# Substitutions in a nanobody against a Pseudomonas cupin domain-containing protein

Target, a cupin domain-containing protein from Pseudomonas: MSSLDISTFANKLPAAWESRVISRVGSAAIKILRMDGQALPEEVHGYTEVLLVLDGVLHLESEGRALAIGAGELFEARPGVPHRVLPGSQGTLLIIDQD

Starting nanobody (VHH) binder, numbered sequentially along the chain: QVQLVESGGGLVQAGGSLRLSCAASGFTVSYYRMGWYRQAPGKEREFVAAISPFSGNTYYADSVKGRFTISRDNAKNTVYLQMNSLKPEDTAVYYCAVNLSPMGSIDGPMSYWGQGTQVTVSS

Modelled complex:
């Protein structure tokens, strides 16, 4: 596949918060998911994770601060930095990390 | 401490039914993808069924579709596999598994596995 309509792909995903890999570059996976307002449990990784908002808004808590990441913006979760998706996040999220 | 404890396995005649249970601790079952896998002697572990976080969408291997049903009881923090119309080829050790990455890929690896419960289906 040489081009992909990400909006169409994301709308066809069977459930929110379940991502699908759309491409790989070296060891990095590029994944797409839909957000539906549900809060998620805190997570922390031993690797870098990039959360890029394609549309909508991602509400995060990290290091005691609430952040709102809008379309065209990203959050970088560095190794060892806890983060949690807050209620009200919606739209399409592109994730880059080691799957 | 994450723990998955399977129960409900046993010996059953072909055509019979069993219900497997997977009691989870250390995490909330509705927040993560949960699944059942099985391994027959001399074979690779294979996917049986999965239930998605939150929405509870269910997925099945073709070999069990229509006969097996995965479900969960959030109050008991437990996932079930109802197995009906059992066949000798369903004989295997059945494992409960969880992917503890809330935004992880649907095809991604499972993070933790239970110890397994034996299911034996006799002719």
């Amino acid at each position: 596949m040489s081009s992909l309509d990400i909006s169409t792909f994301a709308n066809k995903l069977p459930a929110a918060w379940e991502s699908r890999v759309i491409s790989r570059v070296g060891s990095a996976a590029i994944k797409i998911l839909r957000m539906d307002g549900q809060a998620l449990p805190e997570e922390v990784h031993g690797y870098t994770e990039v959360l890029l908002v394609l549309d909508g808004v991602l509400h995060l808590e990290s290091e005691g601060r609430a952040l709102a990441i809008g379309a065209g913006e990203l959050f970088e979760a560095r190794p060892g930095v806890p983060h949690r998706v807050l209620p009200g996040s919606q739209g399409t999220l592109l994730i880059i990390d080691q799957d | 401490q994450v723990q998955l404890v399977e129960s409900g396995g046993g010996l059953v005649q072909a055509g019979g039914s069993l219900r497997l249970s997977c009691a989870a601790s250390g995490f909330t079952v509705s927040y993560y993808r949960m699944g059942w896998y099985r391994q027959a002697p001399g074979k690779e572990r294979e996917f049986v069924a999965a239930i998605s976080p939150f929405s509870g969408n269910t997925y099945y291997a073709d070999s069990v579709k229509g006969r097996f049903t995965i479900s969960r009881d959030n109050a008991k923090n437990t996932v079930y596999l109802q197995m009906n119309s059992l066949k000798p080829e369903d004989t295997a050790v059945y494992y409960c598994a969880v992917n503890l990455s809330p935004m992880g890929s649907i095809d991604g690896p499972m993070s933790y596995w239970g110890q397994g419960t034996q299911v034996t289906v006799s002719s």

All structures and binding effects described here were predicted by computation, and none was measured experimentally.

1. The binder substitutions p.Ser52Thr/p.Ser105Gly were predicted to destabilize the complex greatly. In the starting design, Ser52 in CDR2 lay against target Glu18, and the backbone of Ser105 in CDR3 hydrogen-bonded to target Ser19. The variant could not be placed reliably on the target. Branching at 52 or extra flexibility at 105 may have been responsible, and the starting design was kept.

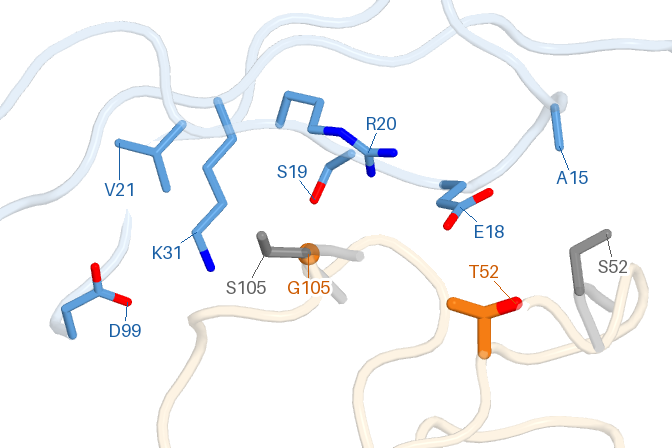
Binder p.Ser52Thr/p.Ser105Gly near target Glu18, Ser19 and Asp99, with old side chains in gray, new ones in orange and target residues in blue. In every panel, a dashed line is a polar contact in that particular model; a bond that most other predictions lack is treated as absent in the text.

2. With p.Tyr32Ser/p.Gly104Tyr, computed binding went down sharply. Binder Tyr32 in CDR1 had rested on target Pro41, while the backbone of binder Gly104 had bonded to target Ser19. No dependable binding mode emerged. The pair removed an aromatic contact and put a large ring where CDR3 approached the target closely, and either could have been costly.

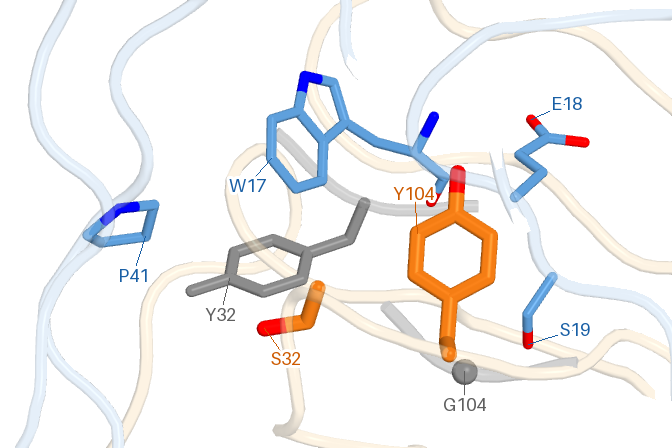
Binder p.Tyr32Ser/p.Gly104Tyr with target Trp17, Glu18, Ser19 and Pro41.

3. The variant p.Pro53Lys/p.Gly104Asp lowered computed binding. Binder Pro53 had contacted target Glu18, next to the Ser19 held by binder Gly104. The new contacts were uncertain, but proline and glycine both have unusual backbone preferences, so replacing them may have altered the shapes of the loops.

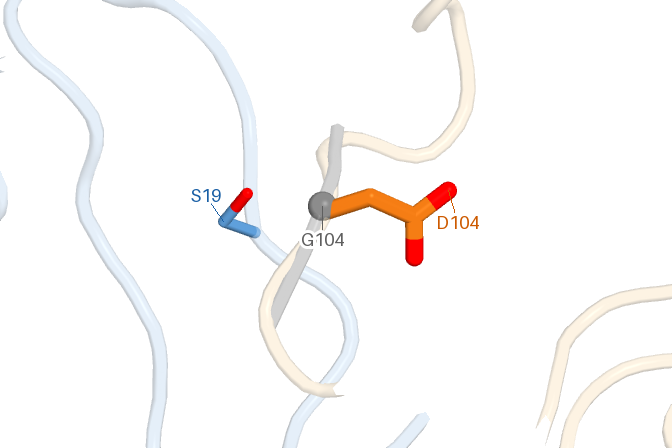
Binder p.Gly104Asp beside target Ser19.

4. The CDR2 substitution p.Ser55Thr was predicted to destabilize the complex. Serine and threonine each only grazed target Ala15, so the contacts did not explain the result.

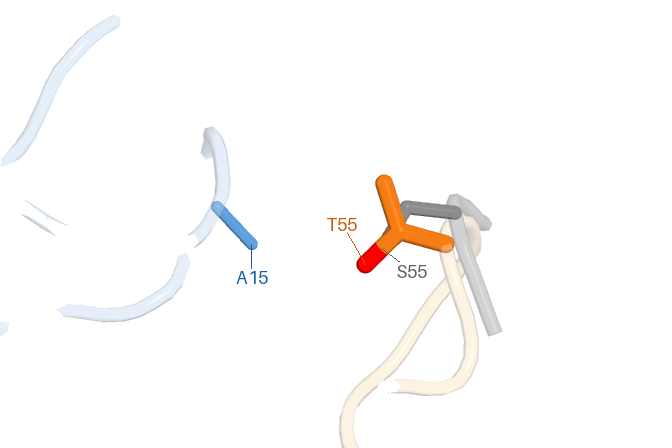
Binder p.Ser55Thr beside target Ala15.

5. For p.Phe54Ile/p.Pro102Ala, computed binding fell steeply. Binder Phe54 had covered target Gln38 and Leu40, and binder Pro102 had met target Leu40, Pro41 and Glu43. The variant had no well-defined position. Trimming both side chains may have weakened the hold on this target loop, although their effects could not be separated.

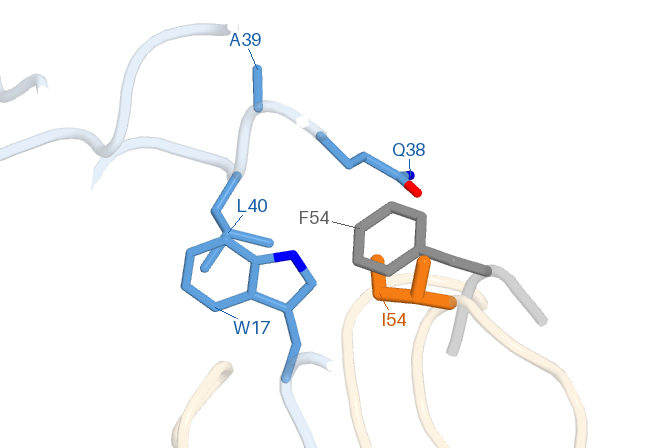
Binder p.Phe54Ile with target Trp17, Gln38, Ala39 and Leu40.

6. The CDR3 pair p.Pro102Ala/p.Met103Thr was predicted to stabilize the complex. Binder Met103 had occupied a largely hydrophobic pocket lined by target Trp17, Leu33, Leu40, Leu51, Val85 and Ile95. Thr103 retained contact with Leu33 and Ile95 and the backbone bond to target Ser19, while adding a side-chain hydrogen bond to target Glu49 and a backbone bond to target Lys31. With its methyl and hydroxyl groups, threonine plausibly suited these strands, where nonpolar and charged residues lie together. Binder Ala102 lay against target Trp17 and Leu40 and bonded through its backbone to target Glu43. Binder Asn57 also exchanged a bond to the target Pro14 backbone for one to Glu18. This variant became the best design so far.

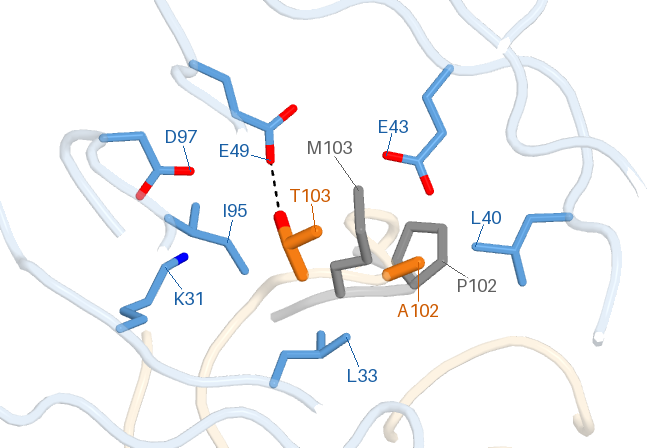
Binder p.Pro102Ala/p.Met103Thr among target Lys31, Leu33, Leu40, Glu43, Glu49 and Ile95.

7. Adding p.Ser52Tyr/p.Met110Leu raised computed binding. Binder Ser52 had been hydrogen-bonded to target Glu18, whereas the longer Tyr52 bonded to the target Ala16 backbone and packed against Ala16 and Gln38. Binder Leu110 brushed target Tyr47, where methionine had made no lasting contact. The nanobody also shifted, bringing its Arg33 and framework Tyr37 against target Glu18, the latter with a hydrogen bond. Binder Asn57 lost its bond to Glu18, and binder Phe54 left target Trp17 and Gln38. The contacts suggested a larger role for Tyr52, but neither substitution was isolated here. Both were carried forward.

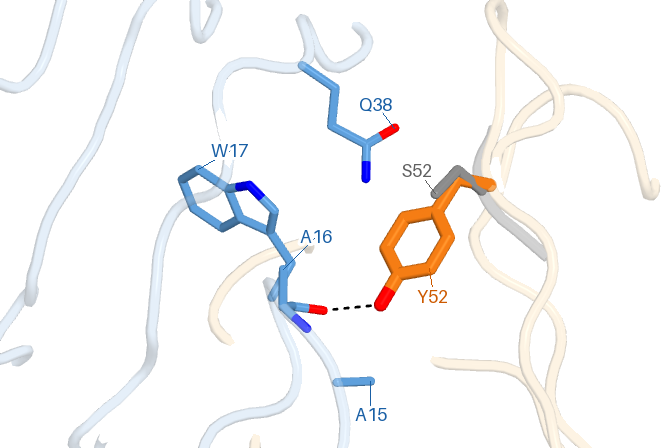
Binder p.Ser52Tyr with target Ala15, Ala16, Trp17 and Gln38, the old binder superimposed on the new pose.

8. With p.Phe54Leu, computed binding went up. Leucine met the same target residues as phenylalanine, namely Ala39, Leu40 and Pro41. Elsewhere, binder Pro53 lost contact with target Leu40, and binder Ala102 with target Trp17. The smaller aliphatic side chain may have fitted the loop more comfortably, although the contacts alone did not account for the gain. This variant became the best design so far.

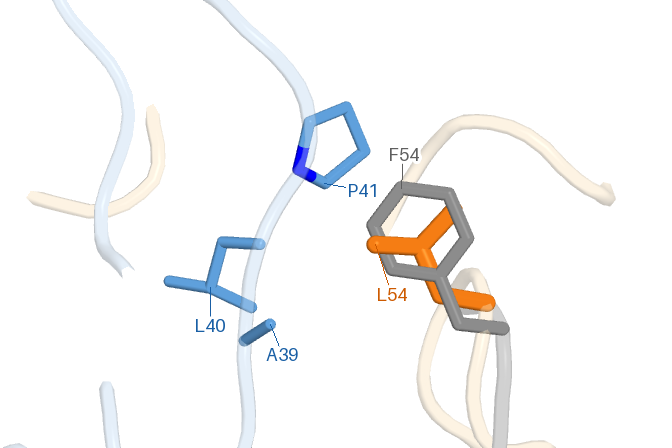
Binder p.Phe54Leu against target Ala39, Leu40 and Pro41.

9. The substitution p.Tyr59Asp left computed binding essentially unchanged. Binder Tyr59 in CDR2 had lain over target Ala15 and Ala16 and hydrogen-bonded to Asp36, whereas aspartate only skimmed target Pro14, Ala15 and Ala16. Either the tyrosine contributed little, or a new contact between binder Arg33 and target Trp17 offset its loss. Tyr59 was retained.

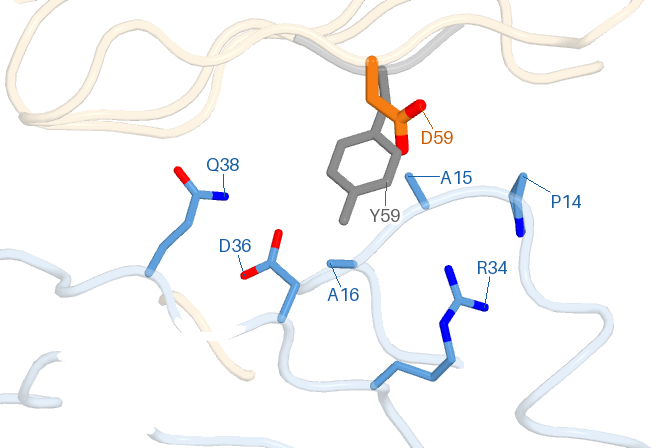
Binder p.Tyr59Asp with target Pro14, Ala15, Ala16 and Asp36.

10. The variant p.Tyr52Phe/p.Ser105Gly was predicted to destabilize the complex severely. It removed the hydroxyl with which binder Tyr52 reached the target Ala16 backbone. It also removed the side chain of binder Ser105, which by this stage bonded to target Asp99 while its backbone engaged both Ser19 and Asp99. No reliable arrangement was obtained, so the loss of these polar groups remained only a plausible cause.

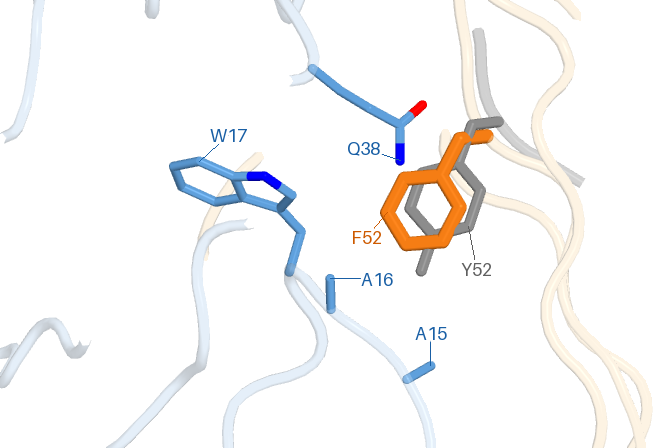
Binder p.Tyr52Phe with target Ala15, Ala16, Trp17 and Gln38.

11. After p.Tyr52Lys/p.Leu54Val, computed binding dropped far below that of the best design so far. Binder Tyr52 and Leu54 had together spanned target Ala16 and the loop from Gln38 to Pro41. The placement of the variant was uncertain, but a flexible, charged lysine and a shorter valine may have covered this surface poorly.

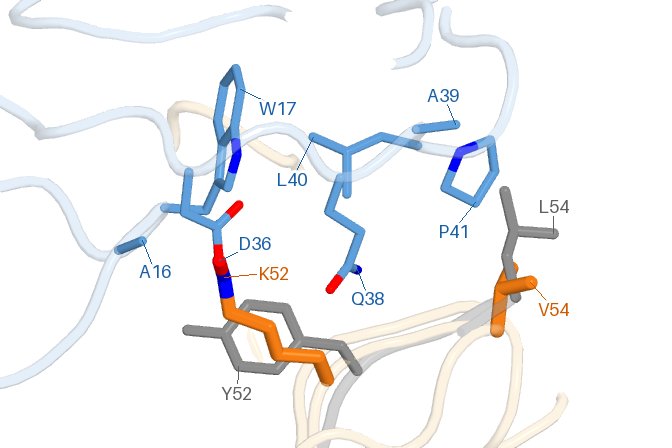
Binder p.Tyr52Lys/p.Leu54Val with target Ala16, Gln38, Ala39, Leu40 and Pro41.

12. Introducing p.Arg33Trp/p.Tyr59Trp produced a large fall in computed binding. Binder Arg33 in CDR1 had formed a salt bridge with target Glu18, and binder Tyr59 had bonded to target Asp36. The complex could not be modelled with confidence. Because aspartate had been tolerated at 59, loss of the salt bridge or crowding by either tryptophan seemed a likelier cause than loss of the tyrosine's contacts.

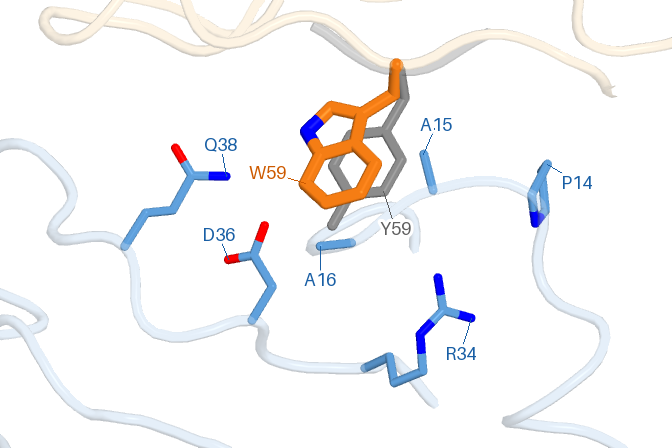
Binder p.Tyr59Trp near target Pro14, Ala15, Ala16 and Asp36, the variant superimposed on the earlier design's pose.

13. On its own, p.Tyr52Leu was predicted to destabilize the complex. Leucine still packed against target Ala16 and Gln38 but could not hydrogen-bond to the Ala16 backbone, and binder Leu54 lost contact with target Ala39. New contacts from binder Pro53, Asn57 and Ala102 to target Leu40, Asp36 and Trp17, respectively, did not compensate. This suggested that the reach and hydroxyl of tyrosine supplied something that nonpolar packing alone did not.

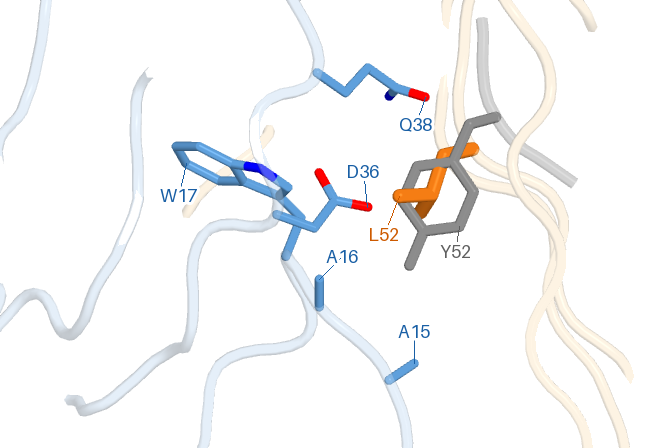
Binder p.Tyr52Leu with target Ala16, Trp17, Asp36 and Gln38.

14. When p.Ala102Pro restored the starting residue, computed binding went down. Proline lay against target Trp17, Leu40 and Glu43, but the backbone hydrogen bond from binder Ala102 to Glu43 disappeared. Proline has no amide hydrogen to donate to a carboxylate, and that bond appeared to be worth more than the added packing.

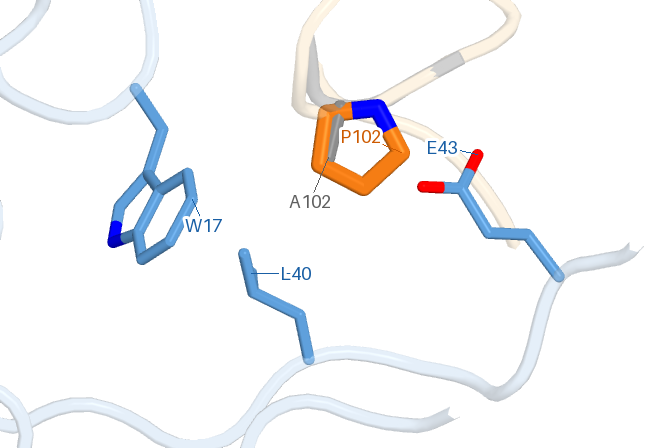
Binder p.Ala102Pro with target Trp17, Leu40 and Glu43.

15. The CDR3 substitution p.Pro109Ala made no appreciable difference to computed binding. Proline had leaned on target Asp99, whereas alanine formed a backbone-to-backbone hydrogen bond with it, and binder Ile106 gained contact with target Glu18. The exchange appeared roughly even, and Pro109 was kept.

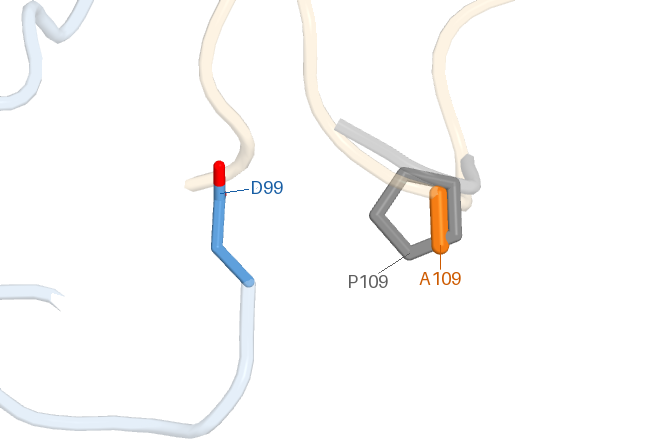
Binder p.Pro109Ala beside target Asp99.

16. Together, p.Ser105Trp/p.Ile106Pro were predicted to destabilize the complex strongly. Binder Ser105 had bonded to target Ser19 and Asp99, while binder Ile106 had made only glancing contact with target Glu18 and Ser19. No trustworthy binding geometry was found. A bulky indole at 105 or a constrained backbone at 106 could have disrupted this hydrogen-bonded stretch of CDR3.

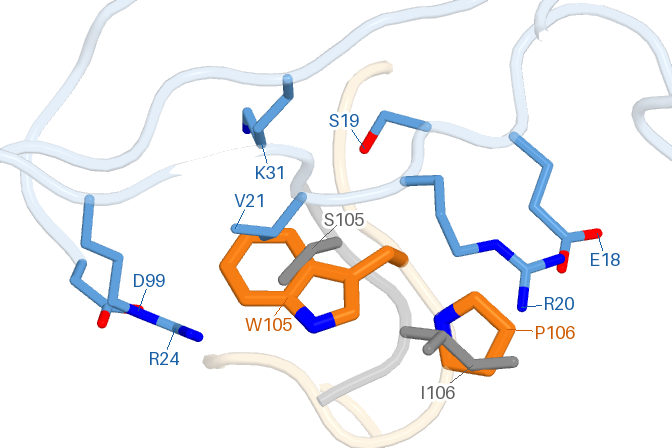
Binder p.Ser105Trp/p.Ile106Pro with target Glu18, Ser19, Arg20 and Asp99.

17. With p.Tyr52His/p.Ser105Ala, computed binding went down markedly. Binder His52 contacted target Trp17, Gln38 and Leu40 but lacked the bond to Ala16. Binder Ala105 kept its backbone bond to target Ser19 and lost the bonds to Asp99. Gains elsewhere, including a bond from binder Asn57 to target Gln38, were insufficient. The result was consistent with a role for the hydroxyls at 52 and 105, without apportioning the loss between them.

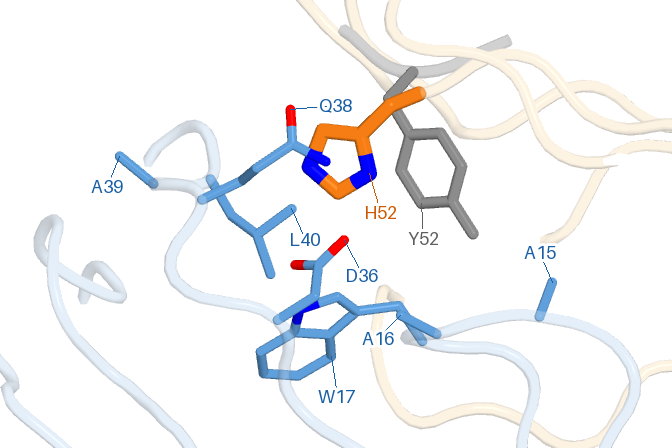
Binder p.Tyr52His with target Ala16, Trp17, Gln38 and Leu40.

18. The pair p.Tyr52Val/p.Thr103Tyr greatly reduced computed binding. Binder Thr103 had fitted against target Leu33, Glu49 and Ile95, and binder Tyr52 had extended to target Ala16. The variant's orientation remained unresolved. Tyrosine may have been too large and rigid for a pocket that had accepted threonine and methionine, and valine could not reproduce the side-chain hydrogen bond at 52.

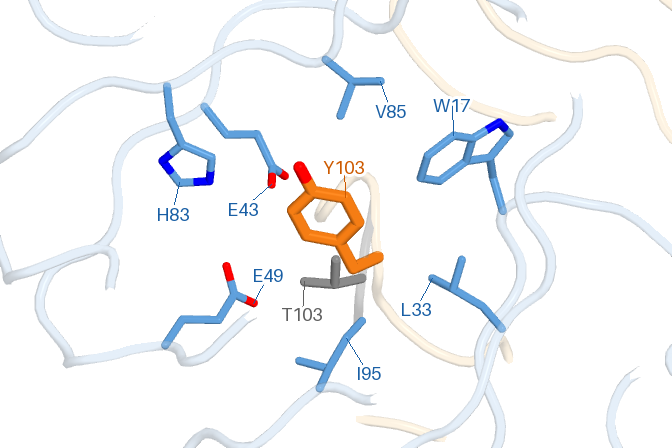
Binder p.Thr103Tyr among target Trp17, Leu33, Glu49, His83, Val85 and Ile95.

19. The substitution p.Leu54Gly was predicted to destabilize the complex. Glycine made no persistent contact where leucine had covered target Ala39, Leu40 and Pro41, and neighbouring binder Ser55 lost its hydrogen bond to target Gln38. A nonpolar side chain at 54 therefore seemed both to cover this loop and to steady CDR2.

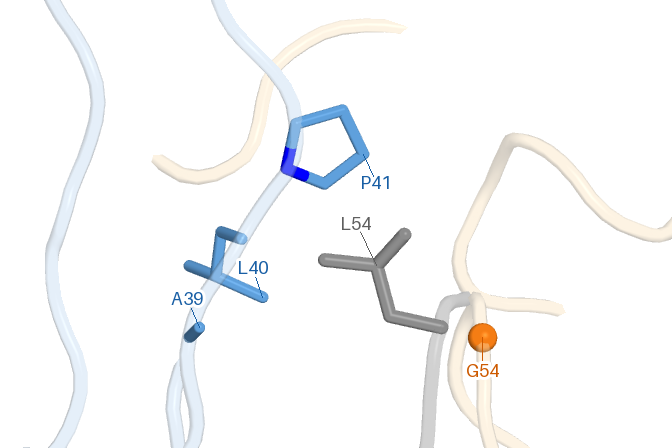
Binder p.Leu54Gly with target Ala39, Leu40 and Pro41.

The best design overall was variant 8, which carried p.Ser52Tyr/p.Phe54Leu/p.Pro102Ala/p.Met103Thr/p.Met110Leu. Its computed binding was far above that of the starting design, and its interface was predicted with confidence.

Final nanobody sequence: QVQLVESGGGLVQAGGSLRLSCAASGFTVSYYRMGWYRQAPGKEREFVAAIYPLSGNTYYADSVKGRFTISRDNAKNTVYLQMNSLKPEDTAVYYCAVNLSATGSIDGPLSYWGQGTQVTVSS

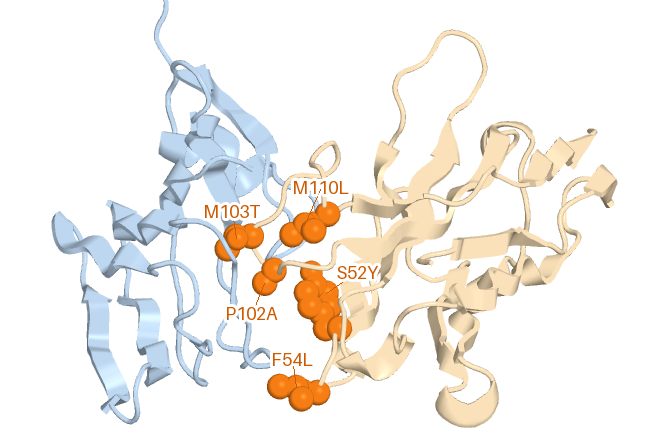
The whole final complex, with the target in pale blue, the binder in pale orange and the side chains that differ from the start as orange spheres.

Against this target, the predictions favored small residues at binder positions 102 to 105, where the CDR3 backbone hydrogen-bonded to target Glu43, Lys31 and Ser19. Alanine, with its free amide, was preferred to proline at 102. Thr103 combined packing against target Leu33 and Ile95 with a bond to Glu49, Gly104 lay at target Ser19, and Ser105 offered a hydroxyl to target Asp99. The evidence for positions 103 to 105 came only from paired substitutions.

In CDR2, the predictions favored tyrosine at 52, able to reach the target Ala16 backbone, and a medium-sized nonpolar side chain at 54, where leucine outperformed both phenylalanine and glycine against target Ala39 to Pro41. Binder Arg33 and Tyr37 provided charged and hydrogen-bonding partners for target Glu18, although neither was tested alone. Binder positions 59 and 109 tolerated aspartate and alanine, respectively. The changes the predictions disfavored individually were leucine at 52, glycine at 54, threonine at 55 and proline at 102. They also disfavored every pair that put a large aromatic residue at 103 to 105, removed the Ser105 hydroxyl, or replaced Tyr52 or Arg33.